# Side chains at the interface of a DUF6794 minibinder

The target is a DUF6794 domain-containing protein from Paenibacillus hunanensis.

Target sequence: MEKEKIVIDSLNELIDYILEHDLDEATKEKLREMDNTIGLHFSLGMYIRNHYELSDQIRVPNLLLEFKISWIKDEVERSGGNYKDALDSYEFWYPILTLDDEISDHITKKIWKKVRTE

Starting binder: SLEEFQKQIKKAMKDARKAVKKVEKGESEKKIIKRILKKYKLDVIYQANWFTRKMIELLEDNGDSAEDKKELKKLKKMLKLLGKTIKKAQ

Structure prediction before any mutation:
């Protein structure tokens, strides 16, 4: 029997749940010292992918919608482009993207930024 | 092992960089893509693509120099090549 993943169908709720339940103060302190989150891909990122449902349209439809909106918003800000260009980029990469990897990275970055501002 | 997997990802990224140069010199992109698919498991290629994308994001956020812009162009070409490779495998 496969272990069931935890289902939290809201991006902000999932981020807050991970911060509250999965990270001790020692881990938060290590995050505060980091300059970027790329190195967490096979640690915190993998933990998130293994324990939470990130990409099942039936089980987390609102999470997926919120991720798409948040990703596009961040892409506009990062690139200096407009919404249409960011949407086109999302749609171009969507069939290539490993969604769990991208969603867990997005969550990891948001957690990292929150911990740095606390 | 995770350590060997990570080494394969780094090797695939290095090979993708060389592959971009070979295509620019007129070698067949189709043949190069097939060689990459024979050499690496698909999960390694997915991770090489992911890391390449994240390096692009980091340079776009922080890189200002002429050297950074040259590297950004090369990384974008690498990303396109790896994306085509993934599409070929699907």
């Amino acid at each position: 029997m496969e272990k069931e993943k935890i289902v939290i169908d809201s991006l902000n709720e999932l981020i807050d749940y991970i911060l509250e339940h999965d990270l001790d103060e020692a881990t938060k302190e290590k995050l505060r010292e980091m300059d970027n989150t790329i190195g967490l891909h096979f640690s915190l990122g993998m933990y998130i992918r293994n324990h939470y449902e990130l990409s099942d349209q039936i089980r987390v439809p609102n999470l997926l919608l919120e991720f798409k909106i948040s990703w596009i918003k961040d892409e506009v800000e990062r690139s200096g482009g407009n919404y249409k260009d960011a949407l086109d980029s999302y749609e171009f990469w969507y069939p290539i993207l490993t969604l769990d990897d991208e969603i867990s990275d997005h969550i990891t970055k948001k957690i990292w930024k929150k911990v740095r501002t606390e | 092992s995770l350590e060997e997997f990570q080494k394969q990802i780094k090797k695939a990224m290095k090979d993708a960089r060389k592959a971009v140069k070979k295509v620019e010199k007129g070698e067949s992109e189709k043949k190069i893509i097939k060689r990459i698919l024979k050499k690496y498991k698909l999960d390694v290629i997915y991770q090489a693509n992911w890391f390449t994308r994240k390096m692009i994001e980091l340079l776009e956020d922080n890189g200002d120099s002429a050297e950074d812009k040259k590297e950004l162009k090369k990384l974008k070409k690498m990303l396109k090549l790896l994306g085509k490779t993934i599409k070929k495998a699907q």

All structures and outcomes here come from computational prediction, and none is measured in an experiment.

## Binder helix 3 and its neighbours

Versus the starting binder, our first template, the Q6V, K54N, E60R variant is predicted to bind far worse. It has no reliable pose, so we reason from the template. There, binder Gln6 rests on target Phe42, binder Lys54 forms salt bridges with target Glu102 and Asp105, and binder Glu60 pairs with target Arg78. Removing one complementary charge and reversing another probably hurts.

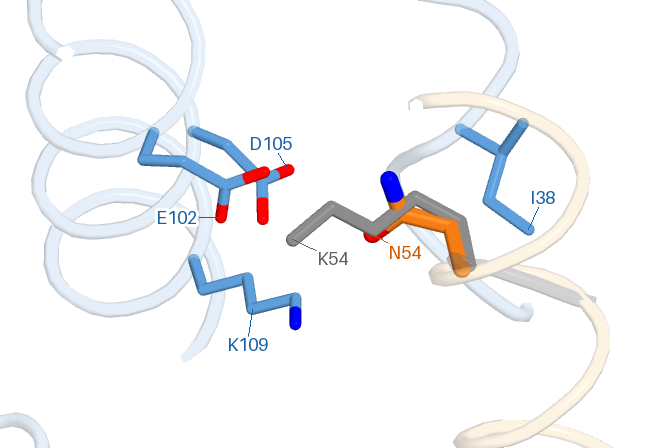
K54N laid onto the template's pose near target Ile38, Glu102, Asp105 and Lys109, with the old side chain gray, the new one orange and target residues blue. Dashes in these pictures mark polar contacts in a single prediction; the text counts only contacts that most of the models share.

For N49F, W50F and D61E, the model expects binding to fall. Binder Phe49 reaches target Trp93 and Ile96, where asparagine had no steady partner. However, binder Phe50 loses tryptophan's contact with target Asp101 and its hydrogen bond to Glu102, and binder Glu61 only grazes target Arg78. Binder Ile9 and Arg53 also leave target Phe42 and Trp93, respectively. No single loss can be blamed, and the template stays.

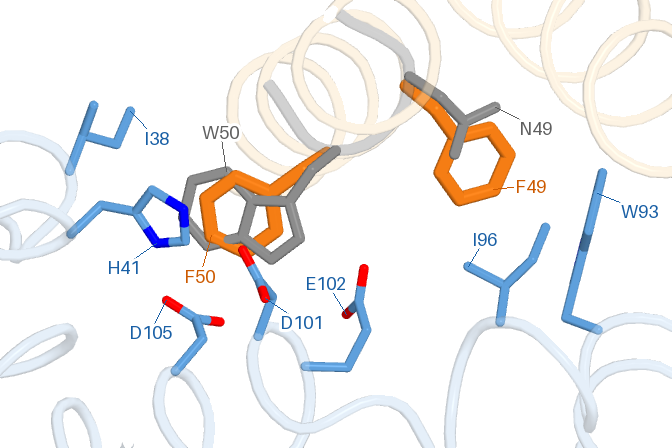
W50F and N49F among target His41, Trp93, Ile96, Asp101, Glu102 and Asp105.

Consider Y46S, R53K and Q90W. Relative to the template, predicted affinity is greatly lowered, and the binder's placement becomes uncertain. Of the replaced binder residues, only Arg53 has a substantial contact, with target Trp93. Lysine keeps the charge but lacks arginine's flat guanidinium group, which may matter here.

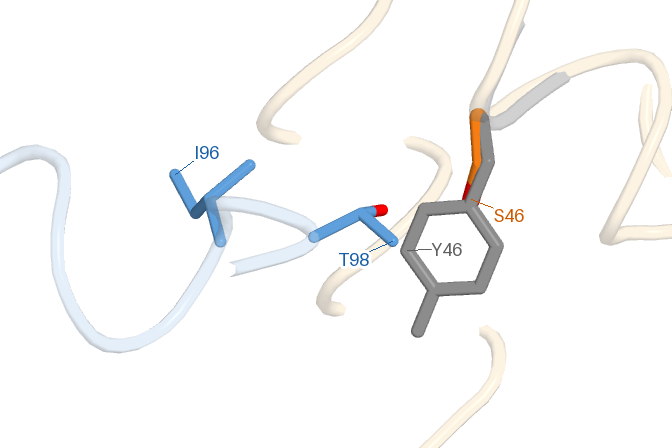
Y46S laid onto the template's pose beside target Ile96 and Thr98.

Here's the takeaway for N49D, D61E and L79Q: predicted binding deteriorates sharply. No dependable complex emerges. In the template, binder Asp61 lies against target Arg78 and binder Leu79 against target Trp93. A polar glutamine at 79 and a new charge at 49 plausibly suit the hydrophobic surface around that tryptophan poorly.

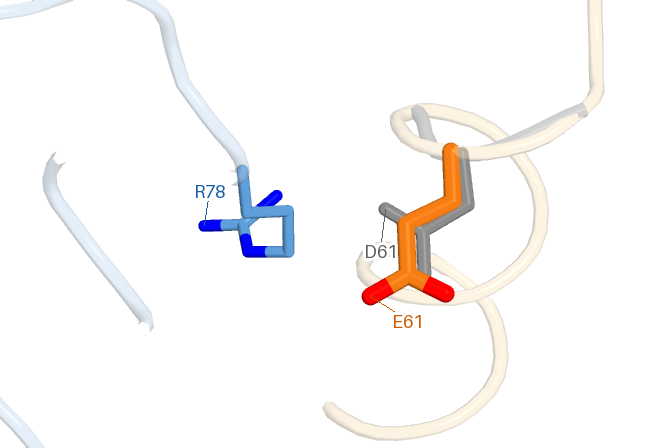
D61E laid onto the template's pose beside target Arg78.

With Q47E, K54R and L58A present, the binder's hold on the target is expected to loosen greatly. The pose is unresolved, but the template shows what is at stake. Binder Gln47 hydrogen-bonds to target His41 and Asp101, and glutamate may be repelled by that aspartate. Arginine changes the shape of the charge at binder position 54, while alanine removes most of binder Leu58's reach toward target Asn36 and Ile38.

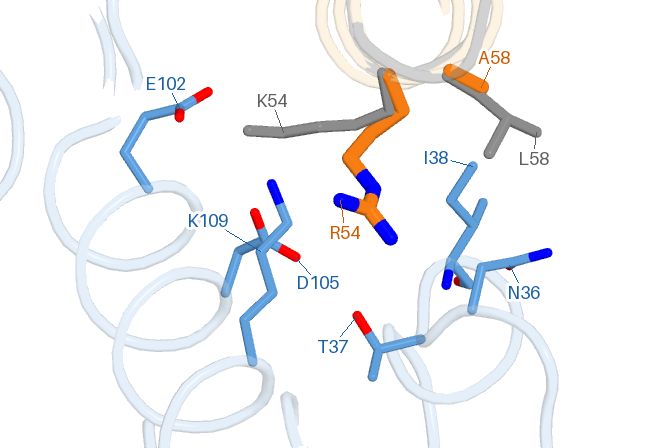
K54R and L58A laid onto the template's pose near target Asn36, Ile38, Glu102, Asp105 and Lys109.

By the model's reckoning, the Y46F, R53N, L79S variant is a much weaker binder than the template. It cannot be placed with confidence. Binder Tyr46 only brushes target Ile96 and Thr98 in the template, whereas binder Arg53 and Leu79 both lean on target Trp93. Shortening both probably leaves that ring uncovered.

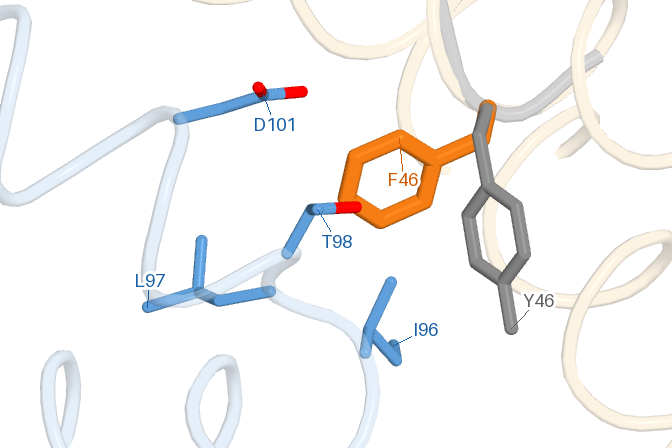
Y46F laid onto the template's pose near target Ile96, Leu97, Thr98 and Asp101.

Versus the template, the K54M, D61N, K87R variant is predicted to bind far worse, with no trustworthy pose. Methionine could mimic the hydrocarbon stem of binder Lys54 against target Ile38, but cannot form its salt bridges to target Glu102 and Asp105. The missing charge is a likely cause, although the other mutations may contribute.

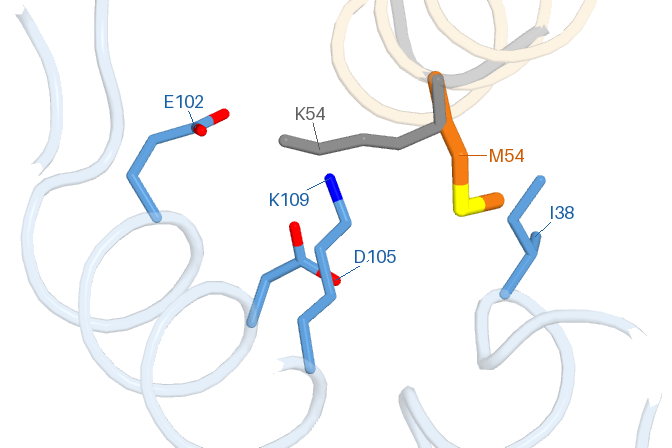
K54M laid onto the template's pose among target Ile38, Glu102, Asp105 and Lys109.

## Target Trp93, Ile96 and the nearby charges

For Y46Q, N49F and D61E, the model expects binding to rise, and this variant becomes the template. Binder Phe49 lays a nonpolar ring against target Trp93 and Ile96, which asparagine did not steadily engage. Binder Gln46 just skims target Thr98, and binder Glu61 has no lasting partner. Meanwhile, binder Arg53 moves from target Trp93 to Leu97.

The earlier N49F, W50F, D61E variant shares two of these mutations, so the difference lies at binder positions 46 and 50. Both variants lose the hydrogen bond from position 50 to target Glu102, so that bond seems dispensable.

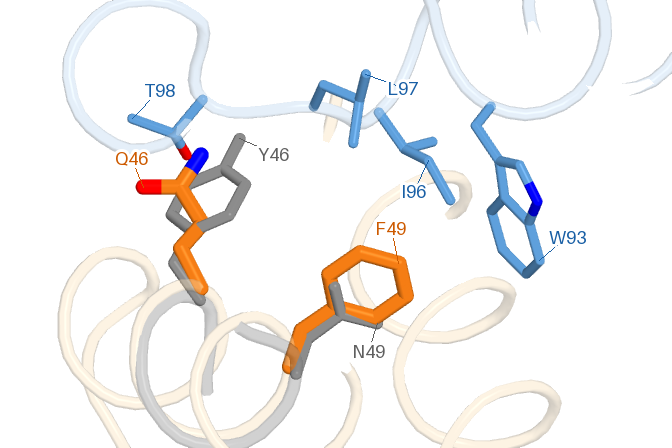
N49F and Y46Q beside target Trp93, Ile96, Leu97 and Thr98.

Consider R53M and K87L. Relative to the new template, computed affinity is greatly lowered. Binder Arg53 touches target Leu97 and forms a salt bridge with Glu102, whereas methionine hardly reaches either. Binder position 87 trades target Ile96 for Pro95. The lost ion pair may be the main cost, and a restored hydrogen bond from binder Trp50 to target Glu102 does not rescue the variant.

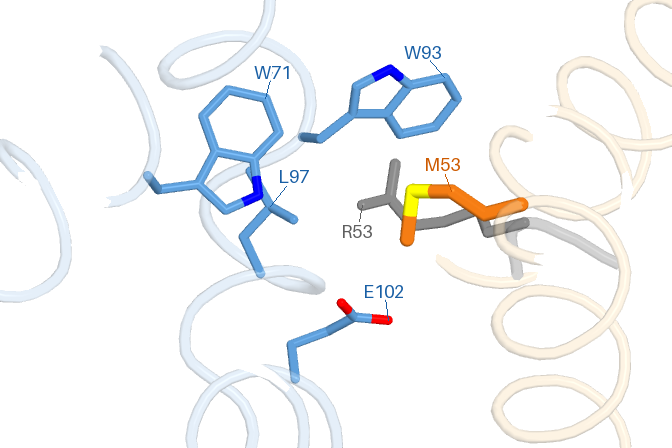
R53M among target Trp71, Trp93, Leu97 and Glu102.

Here's the takeaway for Q47E, E57K and E60Q: modelled binding deteriorates severely. No pose is convincing, but the template suggests an electrostatic reason. Binder Glu47 would face target Asp101, binder Lys57 would turn a salt bridge with target Lys109 into repulsion, and binder Gln60 would give up the ion pair with target Arg78.

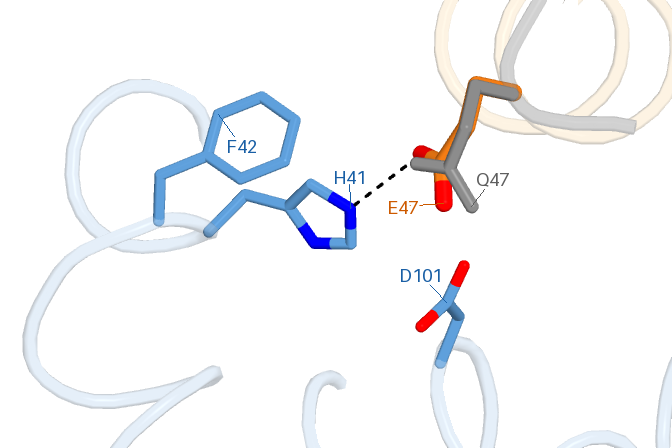
Q47E beside target His41, Phe42 and Asp101.

## Target Phe42, Ile38 and Arg78

With F5L, R53F and L58I present, the binder's hold is predicted to loosen greatly, leaving its position unclear. Leucine offers target Phe42 less surface than binder Phe5 does, and binder Phe53 cannot pair with target Glu102 as arginine does. Isoleucine at binder position 58 also changes the shape presented to target Asn36 and Ile38. Any of these could contribute.

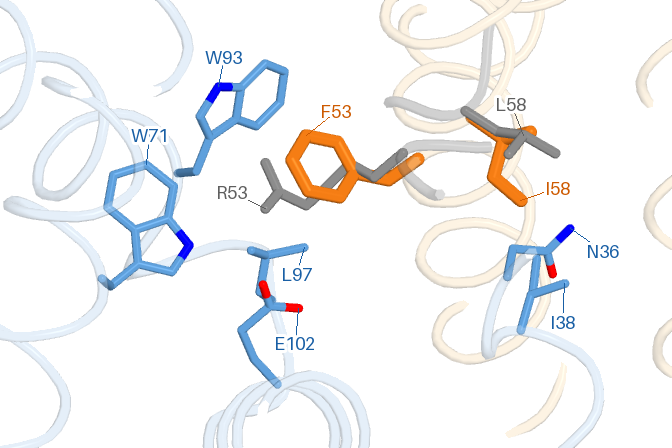
R53F and L58I with target Asn36, Ile38, Trp71, Trp93, Leu97 and Glu102.

By the model's reckoning, the L2I, E60L, L79Y variant is a stronger binder than the template, which it replaces. Binder Ile2 keeps leucine's contacts with target Phe42 and Met46. Binder Leu60 lies along target Arg78 in place of a salt bridge, and binder Tyr79 meets target Trp93 with an aromatic ring, perhaps a better match than leucine.

Binder Arg53 also shifts from target Leu97 and Glu102 to rest on Trp71 and pair with Glu75, despite the like charge of target Arg78 nearby. The credit belongs to the mutations as a set.

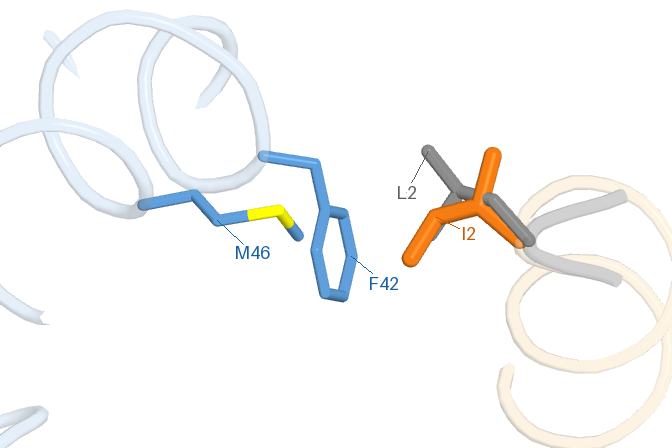
L2I beside target Phe42 and Met46.

## Binder position 50 and helix 4

Versus this template, the I2L, W50F, L58Q variant is predicted to bind far worse. Binder Leu2 keeps target Phe42 but loses Met46, and binder Lys87 leaves target Ile96. Yet binder Phe50 adds target Glu102 to tryptophan's contacts, and binder Gln58 touches target Ile38 more than leucine did. These modest shifts do not explain so large a drop.

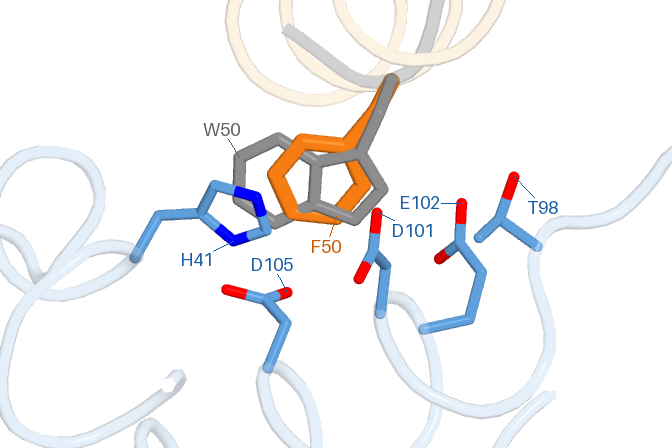
W50F among target His41, Thr98, Asp101, Glu102 and Asp105.

For W50F and K87F, the model expects binding to rise, and both mutations join the template. Binder Phe50 again lies against target His41, Asp101, Glu102 and Asp105. Where binder Lys87 met only target Ile96, Phe87 spreads across target Phe92, Trp93 and Ile96. This hydrophobic coverage is a plausible explanation, especially as W50F also occurs in variants that fare worse, but K87F is not tested alone.

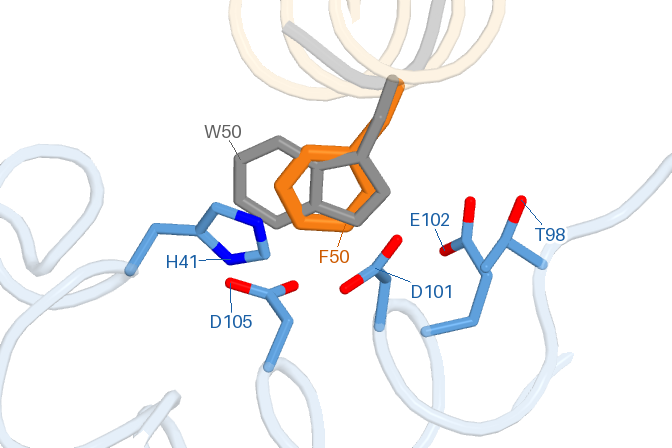
W50F facing target His41, Thr98, Asp101, Glu102 and Asp105.

Consider R53K and G83F. Relative to the template, predicted affinity is greatly lowered, and no reliable arrangement is found. Lysine may not reproduce the fit of binder Arg53 to target Trp71 and Glu75. Binder Gly83 sits just within reach of target Trp93 and Ile96, so a bulky ring there could crowd the surfaces apart.

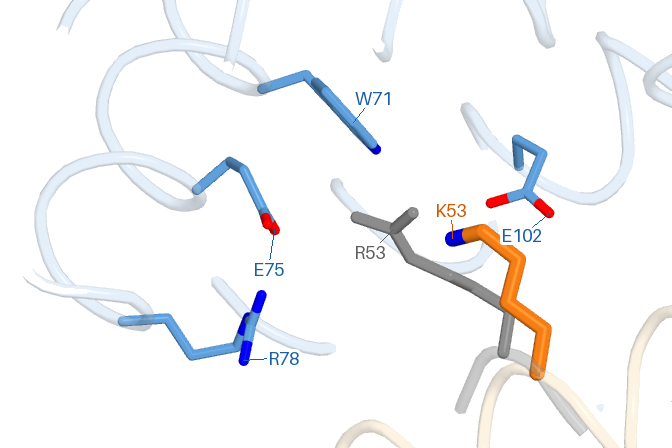
R53K near target Trp71, Glu75, Arg78 and Glu102.

Here's the takeaway for F49N and F87K, which restore two starting residues: predicted binding deteriorates sharply. Binder Asn49 loses target Trp93 and only grazes Ile96, while binder Lys87 has no steady partner. The salt bridge between binder Glu61 and target Arg78 also disappears. This supports the value of the two rings as a pair, without separating their contributions.

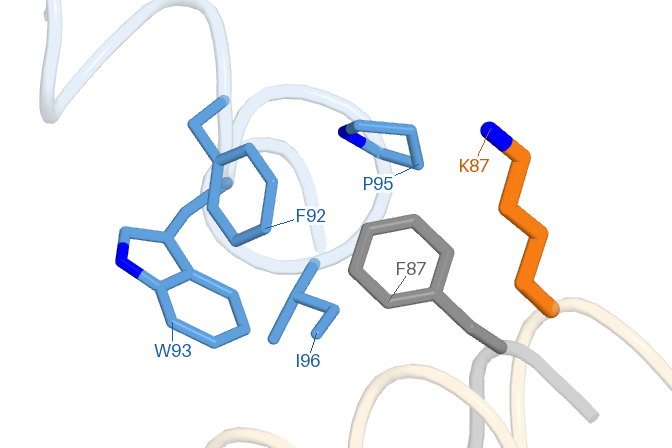
F87K beside target Phe92, Trp93, Pro95 and Ile96.

## The interface as a whole

The best design carries L2I, Y46Q, N49F, W50F, E60L, D61E, L79Y and K87F. It is predicted to bind far better than the start, with a confidently modelled interface.

Final binder: SIEEFQKQIKKAMKDARKAVKKVEKGESEKKIIKRILKKYKLDVIQQAFFFTRKMIELLLENGDSAEDKKELKKLKKMYKLLGKTIFKAQ

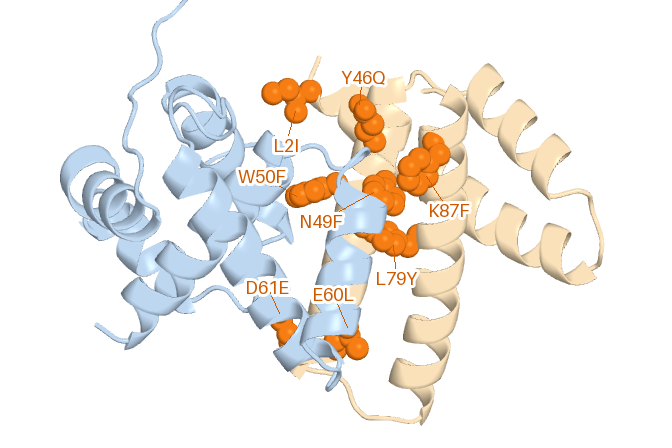
The final complex, with the target pale blue, the binder pale orange and side chains that differ from the start as orange spheres.

The predictions favor aromatic cover for the target's Phe92, Trp93 and Ile96 patch, supplied by binder Phe49, Tyr79 and Phe87 and supported by Ile86. Mostly nonpolar side chains also suit target Ile38, Phe42 and Met46, a surface met by binder Ile2, Phe5, Gln6, Ile9, Phe51 and Leu58. Binder position 50 accepts a ring against target His41, and position 60 accepts leucine along target Arg78.

At the polar sites, the predictions favor a neutral amide at binder 47 for target His41 and Asp101, lysine at 54 for target Glu102 and Asp105, and arginine at 53 for target Trp71 and Glu75. Binder Glu57 and Glu61 complement target Arg78 and Lys109.

The predictions argue against replacing binder Arg53 or Lys54, even with the same charge. They also disfavor acids at binder 47 or 49, lysine at 57, glutamine or serine at 79, and bulk at 83. Each of these warnings is an inference from mutations made in combination.